Reshaping a nanobody against a four-helix bundle

The starting design is a nanobody that rests its three binding loops, CDR1 to CDR3, on a four-helix bundle protein from the Microgenomates group. Every structure and every effect on binding described here is computed, with nothing measured in the lab.

Target: MEFSKEIIRLCKILPKSIITIPLIGQLIRSGTAIGANYIEANDSLGKKDFIHRIKIARKEAKETMYWLKLINEADNKFKEQIEILLKECTELKNILSAIIKNSI

Starting design: EVQLQASGGGFVQPGGSLRLSCAASGSILSLGSVGWFRQAPGKEREFVSAIDLLFTGKSYYADSVKGRFTISRDNSKNTVYLQMNSLRAEDTATYYCAPVYNGRGEVFYDYWGQGTQVTVSS

Co-folded model of the target and the binder:
């Protein structure tokens, strides 16, 4: 929940231009999808379904890292905030990988 | 491989309080969610409470313990706690903690380790 809120907060303060608007849209979609897929995993009907949903959440975390890097290239005015979120997203990806390992 | 150890049980009078600990051998975040269960002699193990450790922080409680028990965590100590207040004789049981994959308290594995005994008696 906290990570998705931080993504939304960042997107609210980012400058909106012909270049950044599409990147912000992608960042919002992928960044909020991490938590959404994790919530779906917690509502899973079995172990296999849980692992599948966690793998999807991890995929969205990897994609979110990519969009954060592209936004940082497009506008470096918020570099510090973006790098904090990039680090947190990388940690989320690593935690999701550990959950998958512990579930197999 | 993260292992969970329940502790903190004991003897307490009705109306008393007790706090159980579920300590992990590694990061509790890698478990996703942790649940508490209890089993009285001659009865089936029942779900008590669970907490999501990673995203929602949402806590779940069995109807029999709502308002009396509180589940919490300390990520820096890799420990989940169960604060049990207003204890009753029917809370007497061996308490176990285990990783769960949903808020209904369904577990990944059918191994429980040693529990911690809670006895509520006059």
């Amino acid at each position: 929940m906290e990570f998705s809120k931080e993504i939304i907060r960042l997107c609210k303060i980012l400058p909106k231009s012909i270049i950044t608007i599409p990147l912000i849209g992608q960042l919002i979609r992928s960044g909020t999808a991490i938590g959404a897929n994790y919530i779906e995993a917690n509502d899973s009907l079995g172990k296999k379904d849980f692992i599948h949903r966690i793998k999807i959440a991890r995929k969205e975390a990897k994609e979110t890292m990519y969009w954060l890097k592209l936004i940082n290239e497009a506008d470096n005015k918020f570099k510090e905030q973006i790098e904090i979120l990039l680090k947190e997203c990388t940690e989320l990806k690593n935690i999701l990988s550990a959950i998958i390992k512990n579930s197999i | 491989e993260v292992q969970l150890q329940a502790s903190g049980g004991g003897f307490v009078q009705p109306g008393g309080s007790l706090r159980l600990s579920c300590a992990a051998s590694g990061s509790i975040l890698s478990l996703g969610s942790v649940g508490w269960f209890r089993q009285a002699p001659g009865k089936e193990r029942e779900f008590v409470s669970a907490i999501d450790l990673l995203f929602t922080g949402k806590s779940y409680y069995a109807d029999s313990v709502k308002g009396r028990f509180t589940i919490s965590r300390d990520n820096s100590k890799n420990t989940v706690y169960l604060q049990m207040n207003s204890l009753r004789a029917e809370d007497t049981a061996t308490y176990y903690c285990a990783p769960v994959y949903n808020g209904r308290g369904e577990v990944f594995y059918d191994y429980w380790g040693q529990g911690t005994q809670v006895t509520v008696s006059s």

Residues are numbered sequentially along each chain, without an antibody numbering scheme. CDR1 lies against the target's Ile95, Ala98 and Asn102. CDR2 gathers around the target's Tyr38, while CDR3 covers its Gly46, Lys47 and Phe50 and forms a salt bridge with its Asp43. Each design is made from the best design so far and compared with it.

What happens with S30R in CDR1 and F55L in CDR2?

Prediction: The pair is harmful and is not kept. The binder's Ser30 hydrogen-bonds to the target's Asn102, and its Phe55 covers the target's Ile34, Gly35, Tyr38 and Leu92. The new design has no reliable placement, so the cause is unclear.

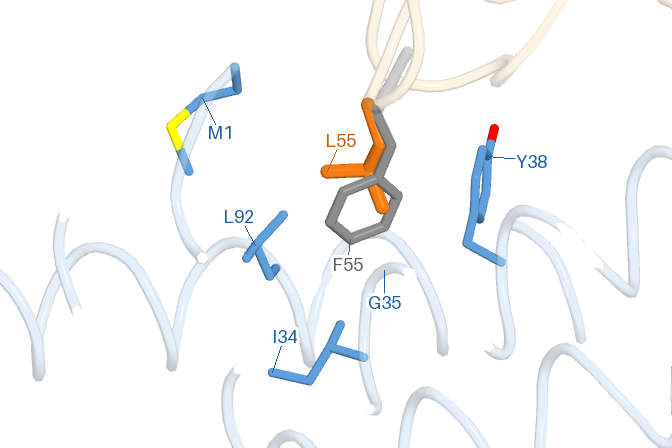
F55L beside the target's Ile34, Tyr38 and Leu92, with the old side chain gray, the new one orange and target residues blue. Each close-up shows one of several predicted models, with close polar atoms joined by dashes; the text counts only contacts that most of the models share.

How does D52E, a one-carbon extension in CDR2, fare?

Prediction: It is helpful, giving a new best design so far. Like aspartate, the binder's Glu52 packs against and hydrogen-bonds to the target's Tyr38. However, the bond to the target's Asn42 disappears, as does the salt bridge to its Asp43. The longer side chain may meet the tyrosine more comfortably, but the contacts alone don't explain the gain.

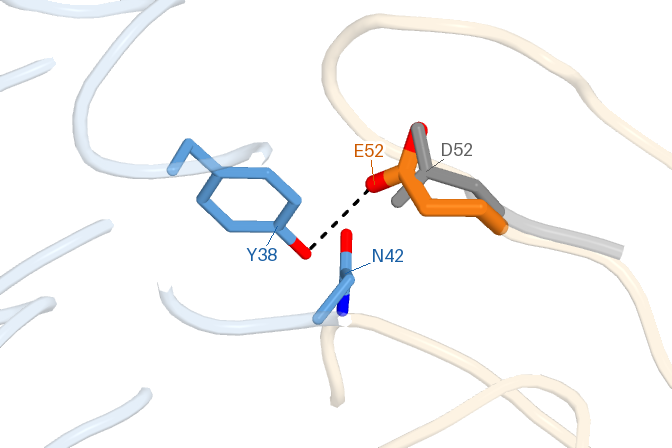
D52E with the target's Tyr38 and Asn42.

What about L29S in CDR1, together with the reversal E52D?

Prediction: This is very harmful, and both are dropped. No dependable pose emerges. Serine probably cannot replace the binder's Leu29 against the target's hydrophobic Ile95, but the design also undoes the previous gain.

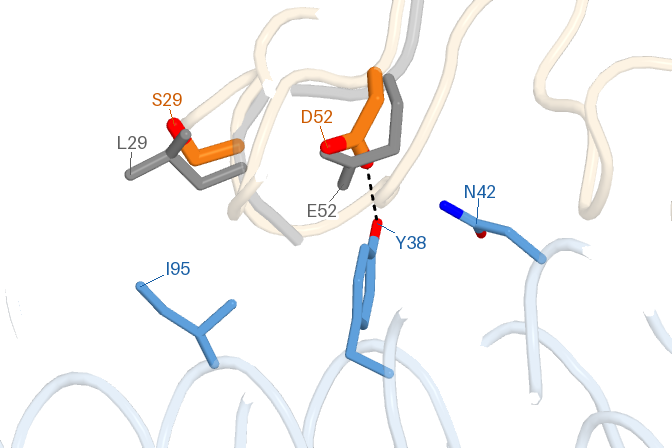
E52D and L29S with the target's Tyr38, Asn42 and Ile95.

Does S33N in CDR1 change the picture?

Prediction: The substitution is harmful, so serine stays. The binder's Ser33 only grazes the target's Tyr38 and Asn42, whereas asparagine hydrogen-bonds to that Asn42. A new bond need not be a net gain, perhaps because polar groups must shed water to form it.

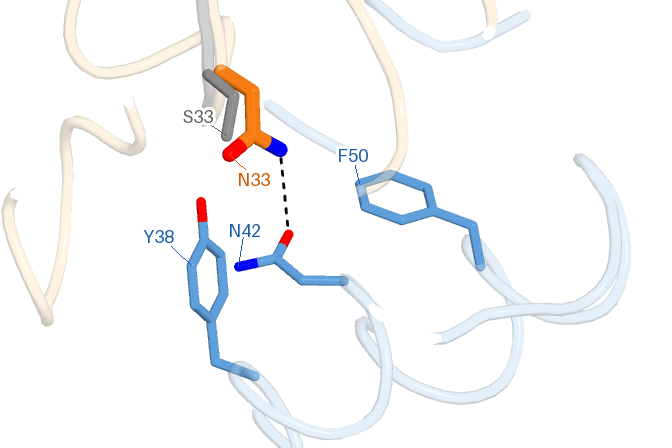
S33N near the target's Tyr38, Asn42 and Phe50.

What comes of pairing L29D with F108Y in CDR3?

Prediction: The combination is strongly harmful and is discarded. It puts a charge where the binder's Leu29 meets the target's Ile95, and adds a hydroxyl to the ring lying against the target's Lys47, Phe50 and Ser103. Either could be costly, and the pose is too uncertain to say which.

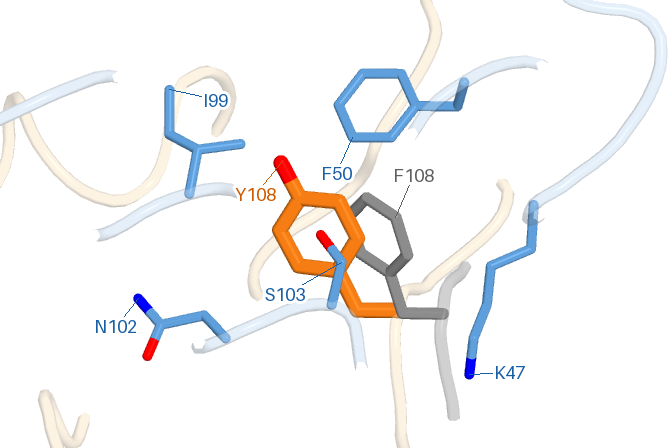
F108Y among the target's Lys47, Phe50 and Ser103.

How do G32S in CDR1 and Y109R in CDR3 perform?

Prediction: Together they are helpful, and both carry forward. The binder's Ser32 keeps glycine's backbone bond to the target's Tyr38, adds a side-chain bond to it, and touches the target's Phe50 and Ile99. The binder's Arg109 gives up tyrosine's packing on the target's Ile104 but hydrogen-bonds to the backbone of both that residue and the target's Asn102. Arginine may suit the exposed carbonyls at this helix end, though either substitution could account for the gain.

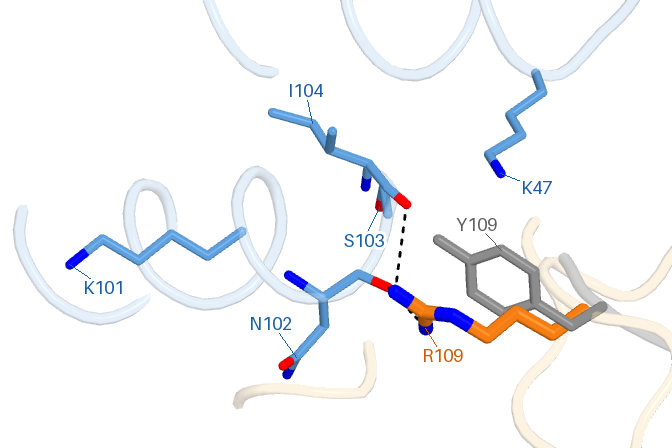
Y109R beside the target's Asn102, Ser103 and Ile104.

What if L31G in CDR1 accompanies L54Y in CDR2?

Prediction: The result is very harmful, and neither is retained. The binder's Leu31 only brushes the target's Asn102, while its Leu54 nestles against the target's Tyr38 and Ile95. Glycine might loosen the loop, or tyrosine might crowd the site, but there is no trustworthy pose to check.

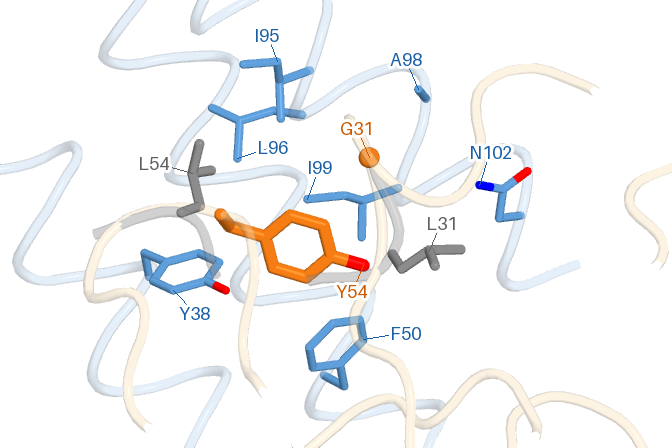
L54Y and L31G near the target's Tyr38, Ile95 and Asn102.

Where do E52H and R104T, in CDR2 and CDR3, lead?

Prediction: They are severely harmful and are set aside, with no clear pose. In the best design so far, the binder's Arg104 again pairs with the target's Asp43 and also bonds to its Ser44 backbone. Short, neutral threonine cannot form that salt bridge, and histidine may also disturb the contact with the target's Tyr38.

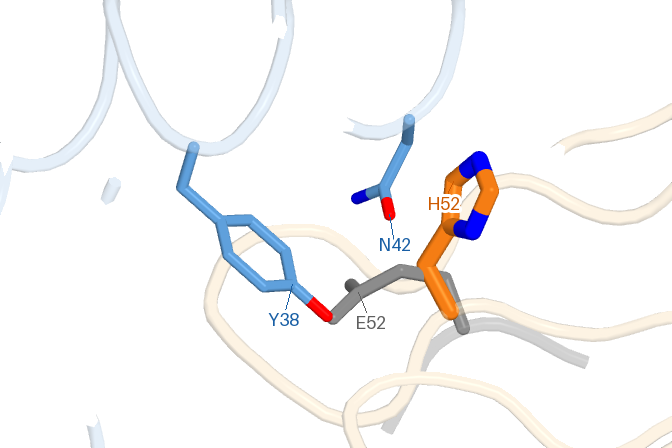
E52H with the target's Tyr38 and Asn42.

What does L29W do on its own?

Prediction: It is very harmful, so leucine remains. The model no longer places the binder with any certainty. Since tryptophan is also hydrophobic, the contact with the target's Ile95 seems to depend on size and shape too.

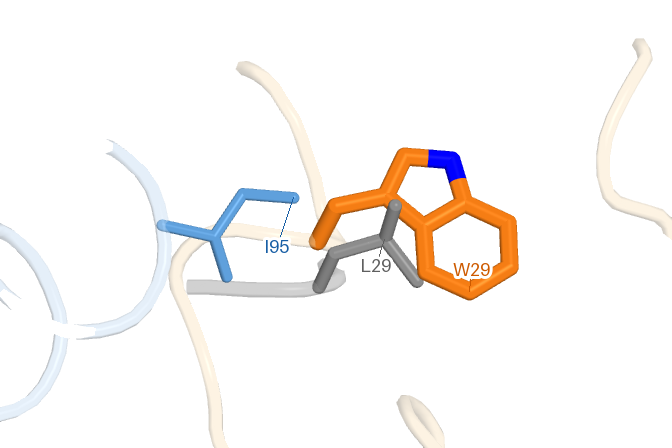
L29W next to the target's Ile95.

And how does R109L turn out?

Prediction: Leucine is harmful here, and arginine is kept. The binder's Leu109 loses the bonds to the target's Asn102 and Ile104 backbone and makes only glancing contact with its Lys47. With no other substitution involved, this suggests that those hydrogen bonds matter.

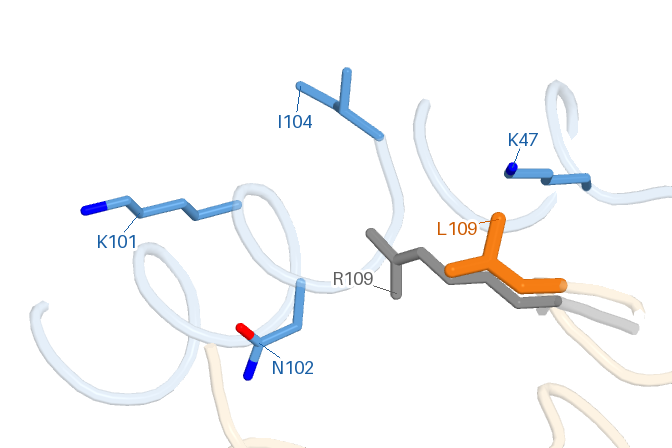
R109L near the target's Lys47, Asn102 and Ile104.

What is the effect of E52W with F108L?

Prediction: This design is harmful and goes no further. The binder's Trp52 spreads over the target's Tyr38, Ile39 and Asn42, hydrogen-bonding to the asparagine instead of the tyrosine. The binder's Leu108 keeps phenylalanine's partners, but its Arg109 lets go of the target's Ile104. The broader packing may not repay the lost bonds.

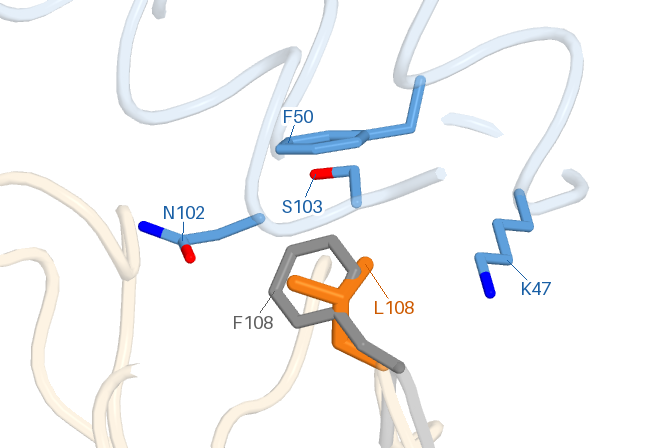
F108L among the target's Lys47, Phe50 and Ser103.

How does CDR3 respond to Y101N and R104I?

Prediction: The two are highly harmful and are left behind. The binder's Tyr101 lies across the target's Gly46, Lys47 and Phe50, a surface that small, polar asparagine probably covers poorly. Isoleucine also removes the charge facing the target's Asp43. No convincing pose remains to separate these effects.

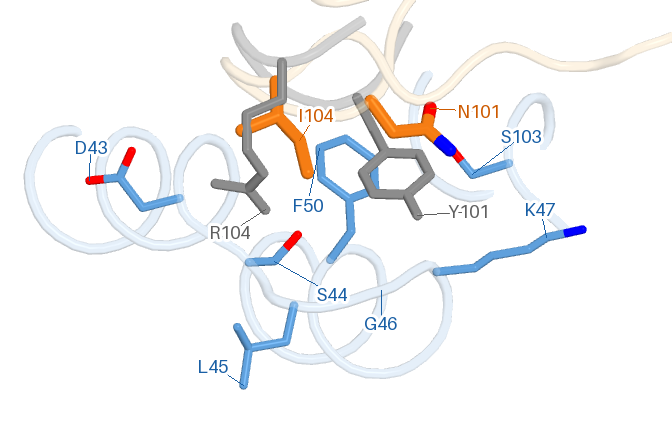
Y101N and R104I with the target's Asp43, Ser44, Lys47 and Phe50.

What about L54Q alongside Y101T?

Prediction: This pairing is very harmful and is rejected. Both put smaller or more polar groups at packing sites, one by the target's Tyr38 and Ile95, the other by its Phe50. Lost hydrophobic contact is a plausible cause, although the pose is unresolved.

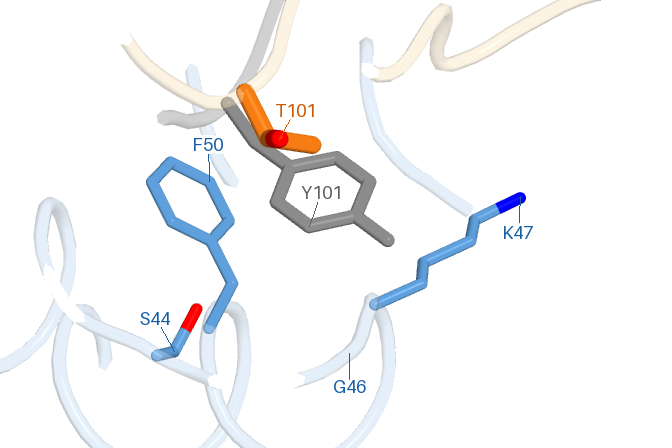
Y101T near the target's Gly46, Lys47 and Phe50.

What follows from S30E and F55M?

Prediction: The pair is helpful and joins the best design so far. The binder's Glu30 retains the packing on the target's Ala98 and the backbone bond to its Asn102, but loses serine's side-chain bond. The binder's Met55 still meets the target's Gly35, Tyr38 and Leu92, though no longer Ile34. Elsewhere, the binder's Leu54 now reaches the target's Leu92, and its Ser32 loses the backbone bond to the target's Tyr38. Flexible methionine may let CDR2 settle better, but neither substitution is tested alone.

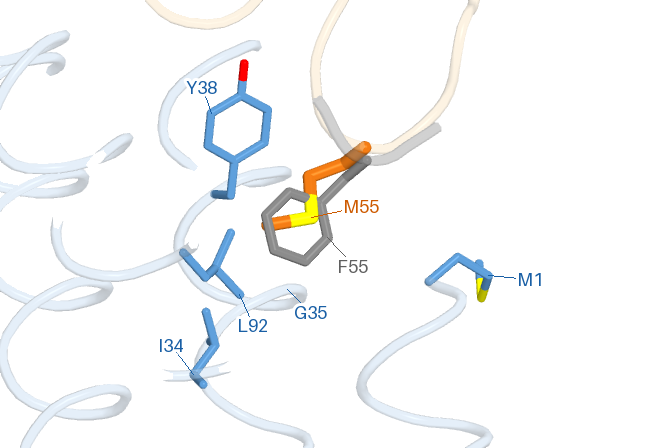
F55M beside the target's Gly35, Tyr38 and Leu92.

How do L54A and F108M work out?

Prediction: They are strongly harmful, and neither survives. Alanine is probably too short to span the target's Tyr38, Leu92 and Ile95, while methionine replaces the flat ring against the target's Phe50. Without a credible pose, both remain suspects.

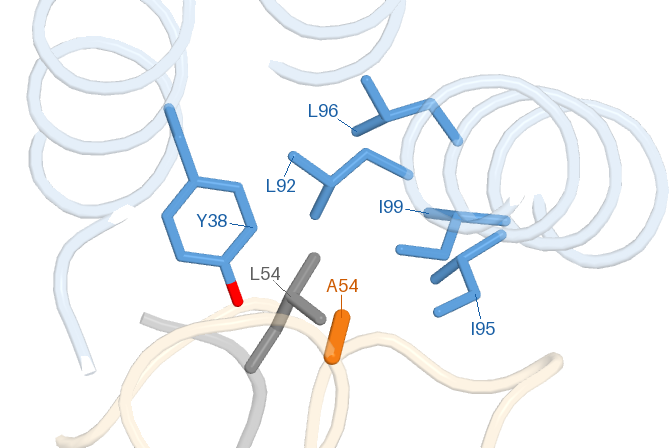
L54A facing the target's Tyr38, Leu92 and Ile95.

What happens with the chemically conservative L54I and R109K?

Prediction: The effect is very harmful, so both are dropped. The binder's Ile54 trades the target's Leu92 for Ile99, and its Lys109 loses arginine's backbone bonds. The binder's Leu29 also leaves the target's Ile95, and its Met55 leaves the target's Gly35 and Leu92. New hydrogen bonds appear elsewhere, but similar chemistry seems not to preserve the fit.

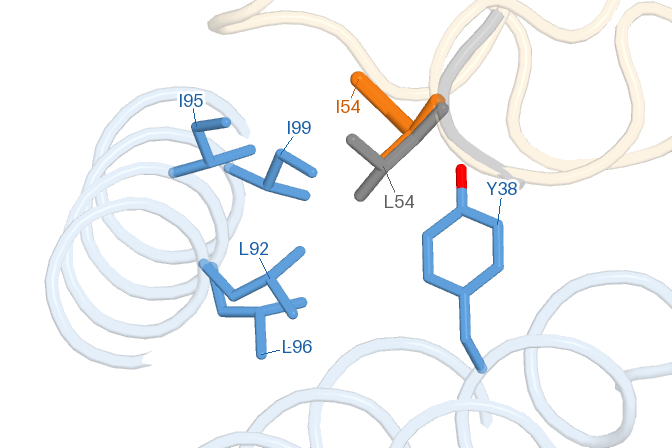
L54I with the target's Tyr38, Leu92, Ile95 and Ile99.

How does the design fare with L29I and Y101M?

Prediction: These are helpful together, and both are adopted. The binder's Ile29 still packs against the target's Ile95. The binder's Met101 covers the target's Gly46, Lys47 and Phe50 as tyrosine does, losing a bond to the Lys47 backbone but bonding through its own backbone to the target's Asn42. The binder's Leu31 also settles against the target's Asn102. Both substitutions preserve hydrophobic packing, which may be why they fit, but their contributions cannot be separated.

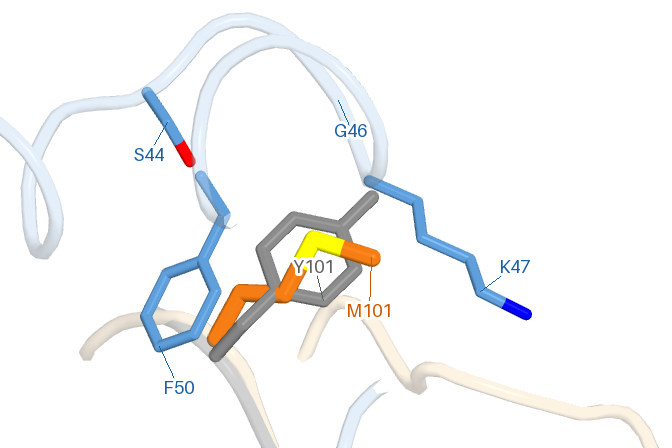
Y101M against the target's Gly46, Lys47 and Phe50.

What do I29S and S32H do in CDR1?

Prediction: They are very harmful and are not kept. The binder's Ser29 scarcely reaches the target's Ile95. Its His32 bonds to the target's Tyr38 and Asn42 and meets Phe50 instead of Ile99, while CDR3 loses bonds to the target's Asn42 and Ser44. Weaker packing, crowding by histidine, or both may be responsible.

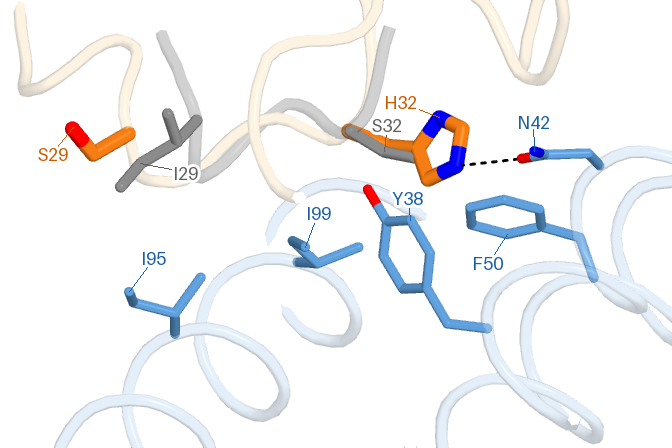
S32H and I29S with the target's Tyr38, Asn42, Phe50 and Ile95.

The best design overall carries L29I, S30E, G32S, D52E, F55M, Y101M and Y109R. It is predicted to bind far better than the starting design, and its interface is modelled with confidence.

Final design: EVQLQASGGGFVQPGGSLRLSCAASGSIIELSSVGWFRQAPGKEREFVSAIELLMTGKSYYADSVKGRFTISRDNSKNTVYLQMNSLRAEDTATYYCAPVMNGRGEVFRDYWGQGTQVTVSS

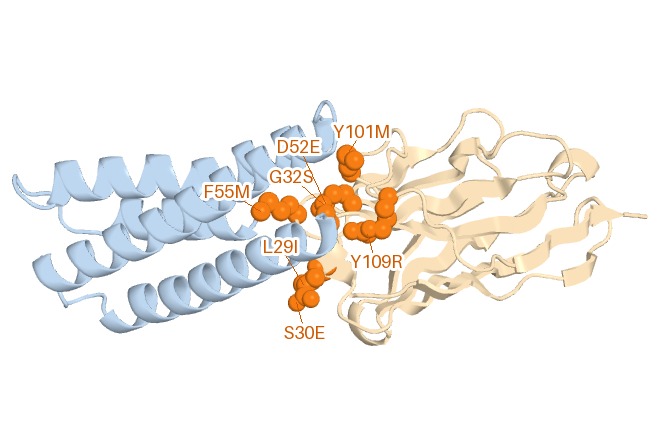
The final complex, with the target pale blue, the binder pale orange and side chains that differ from the start as orange spheres.

So what does this target want? The predictions favor medium-sized hydrophobic side chains over its Tyr38, Leu92 and Ile95: leucine or isoleucine at binder position 29, leucine at 54, and methionine at 55, which arrives with glutamate at 30. They favor serine at binder position 32 and glutamate at 52 as hydrogen-bond partners for the target's Tyr38. In CDR3, methionine at 101 and phenylalanine at 108 cover the target's Phe50, while arginines at 104 and 109 hold its Asp43 and the backbone near its C-terminus.

The predictions argue against tryptophan at binder position 29, asparagine at 33 and leucine at 109, each tested alone. Less directly, since the evidence comes from paired substitutions, they discourage polar residues at 29 and 101, replacing leucine at 54, and giving up the arginine at 104.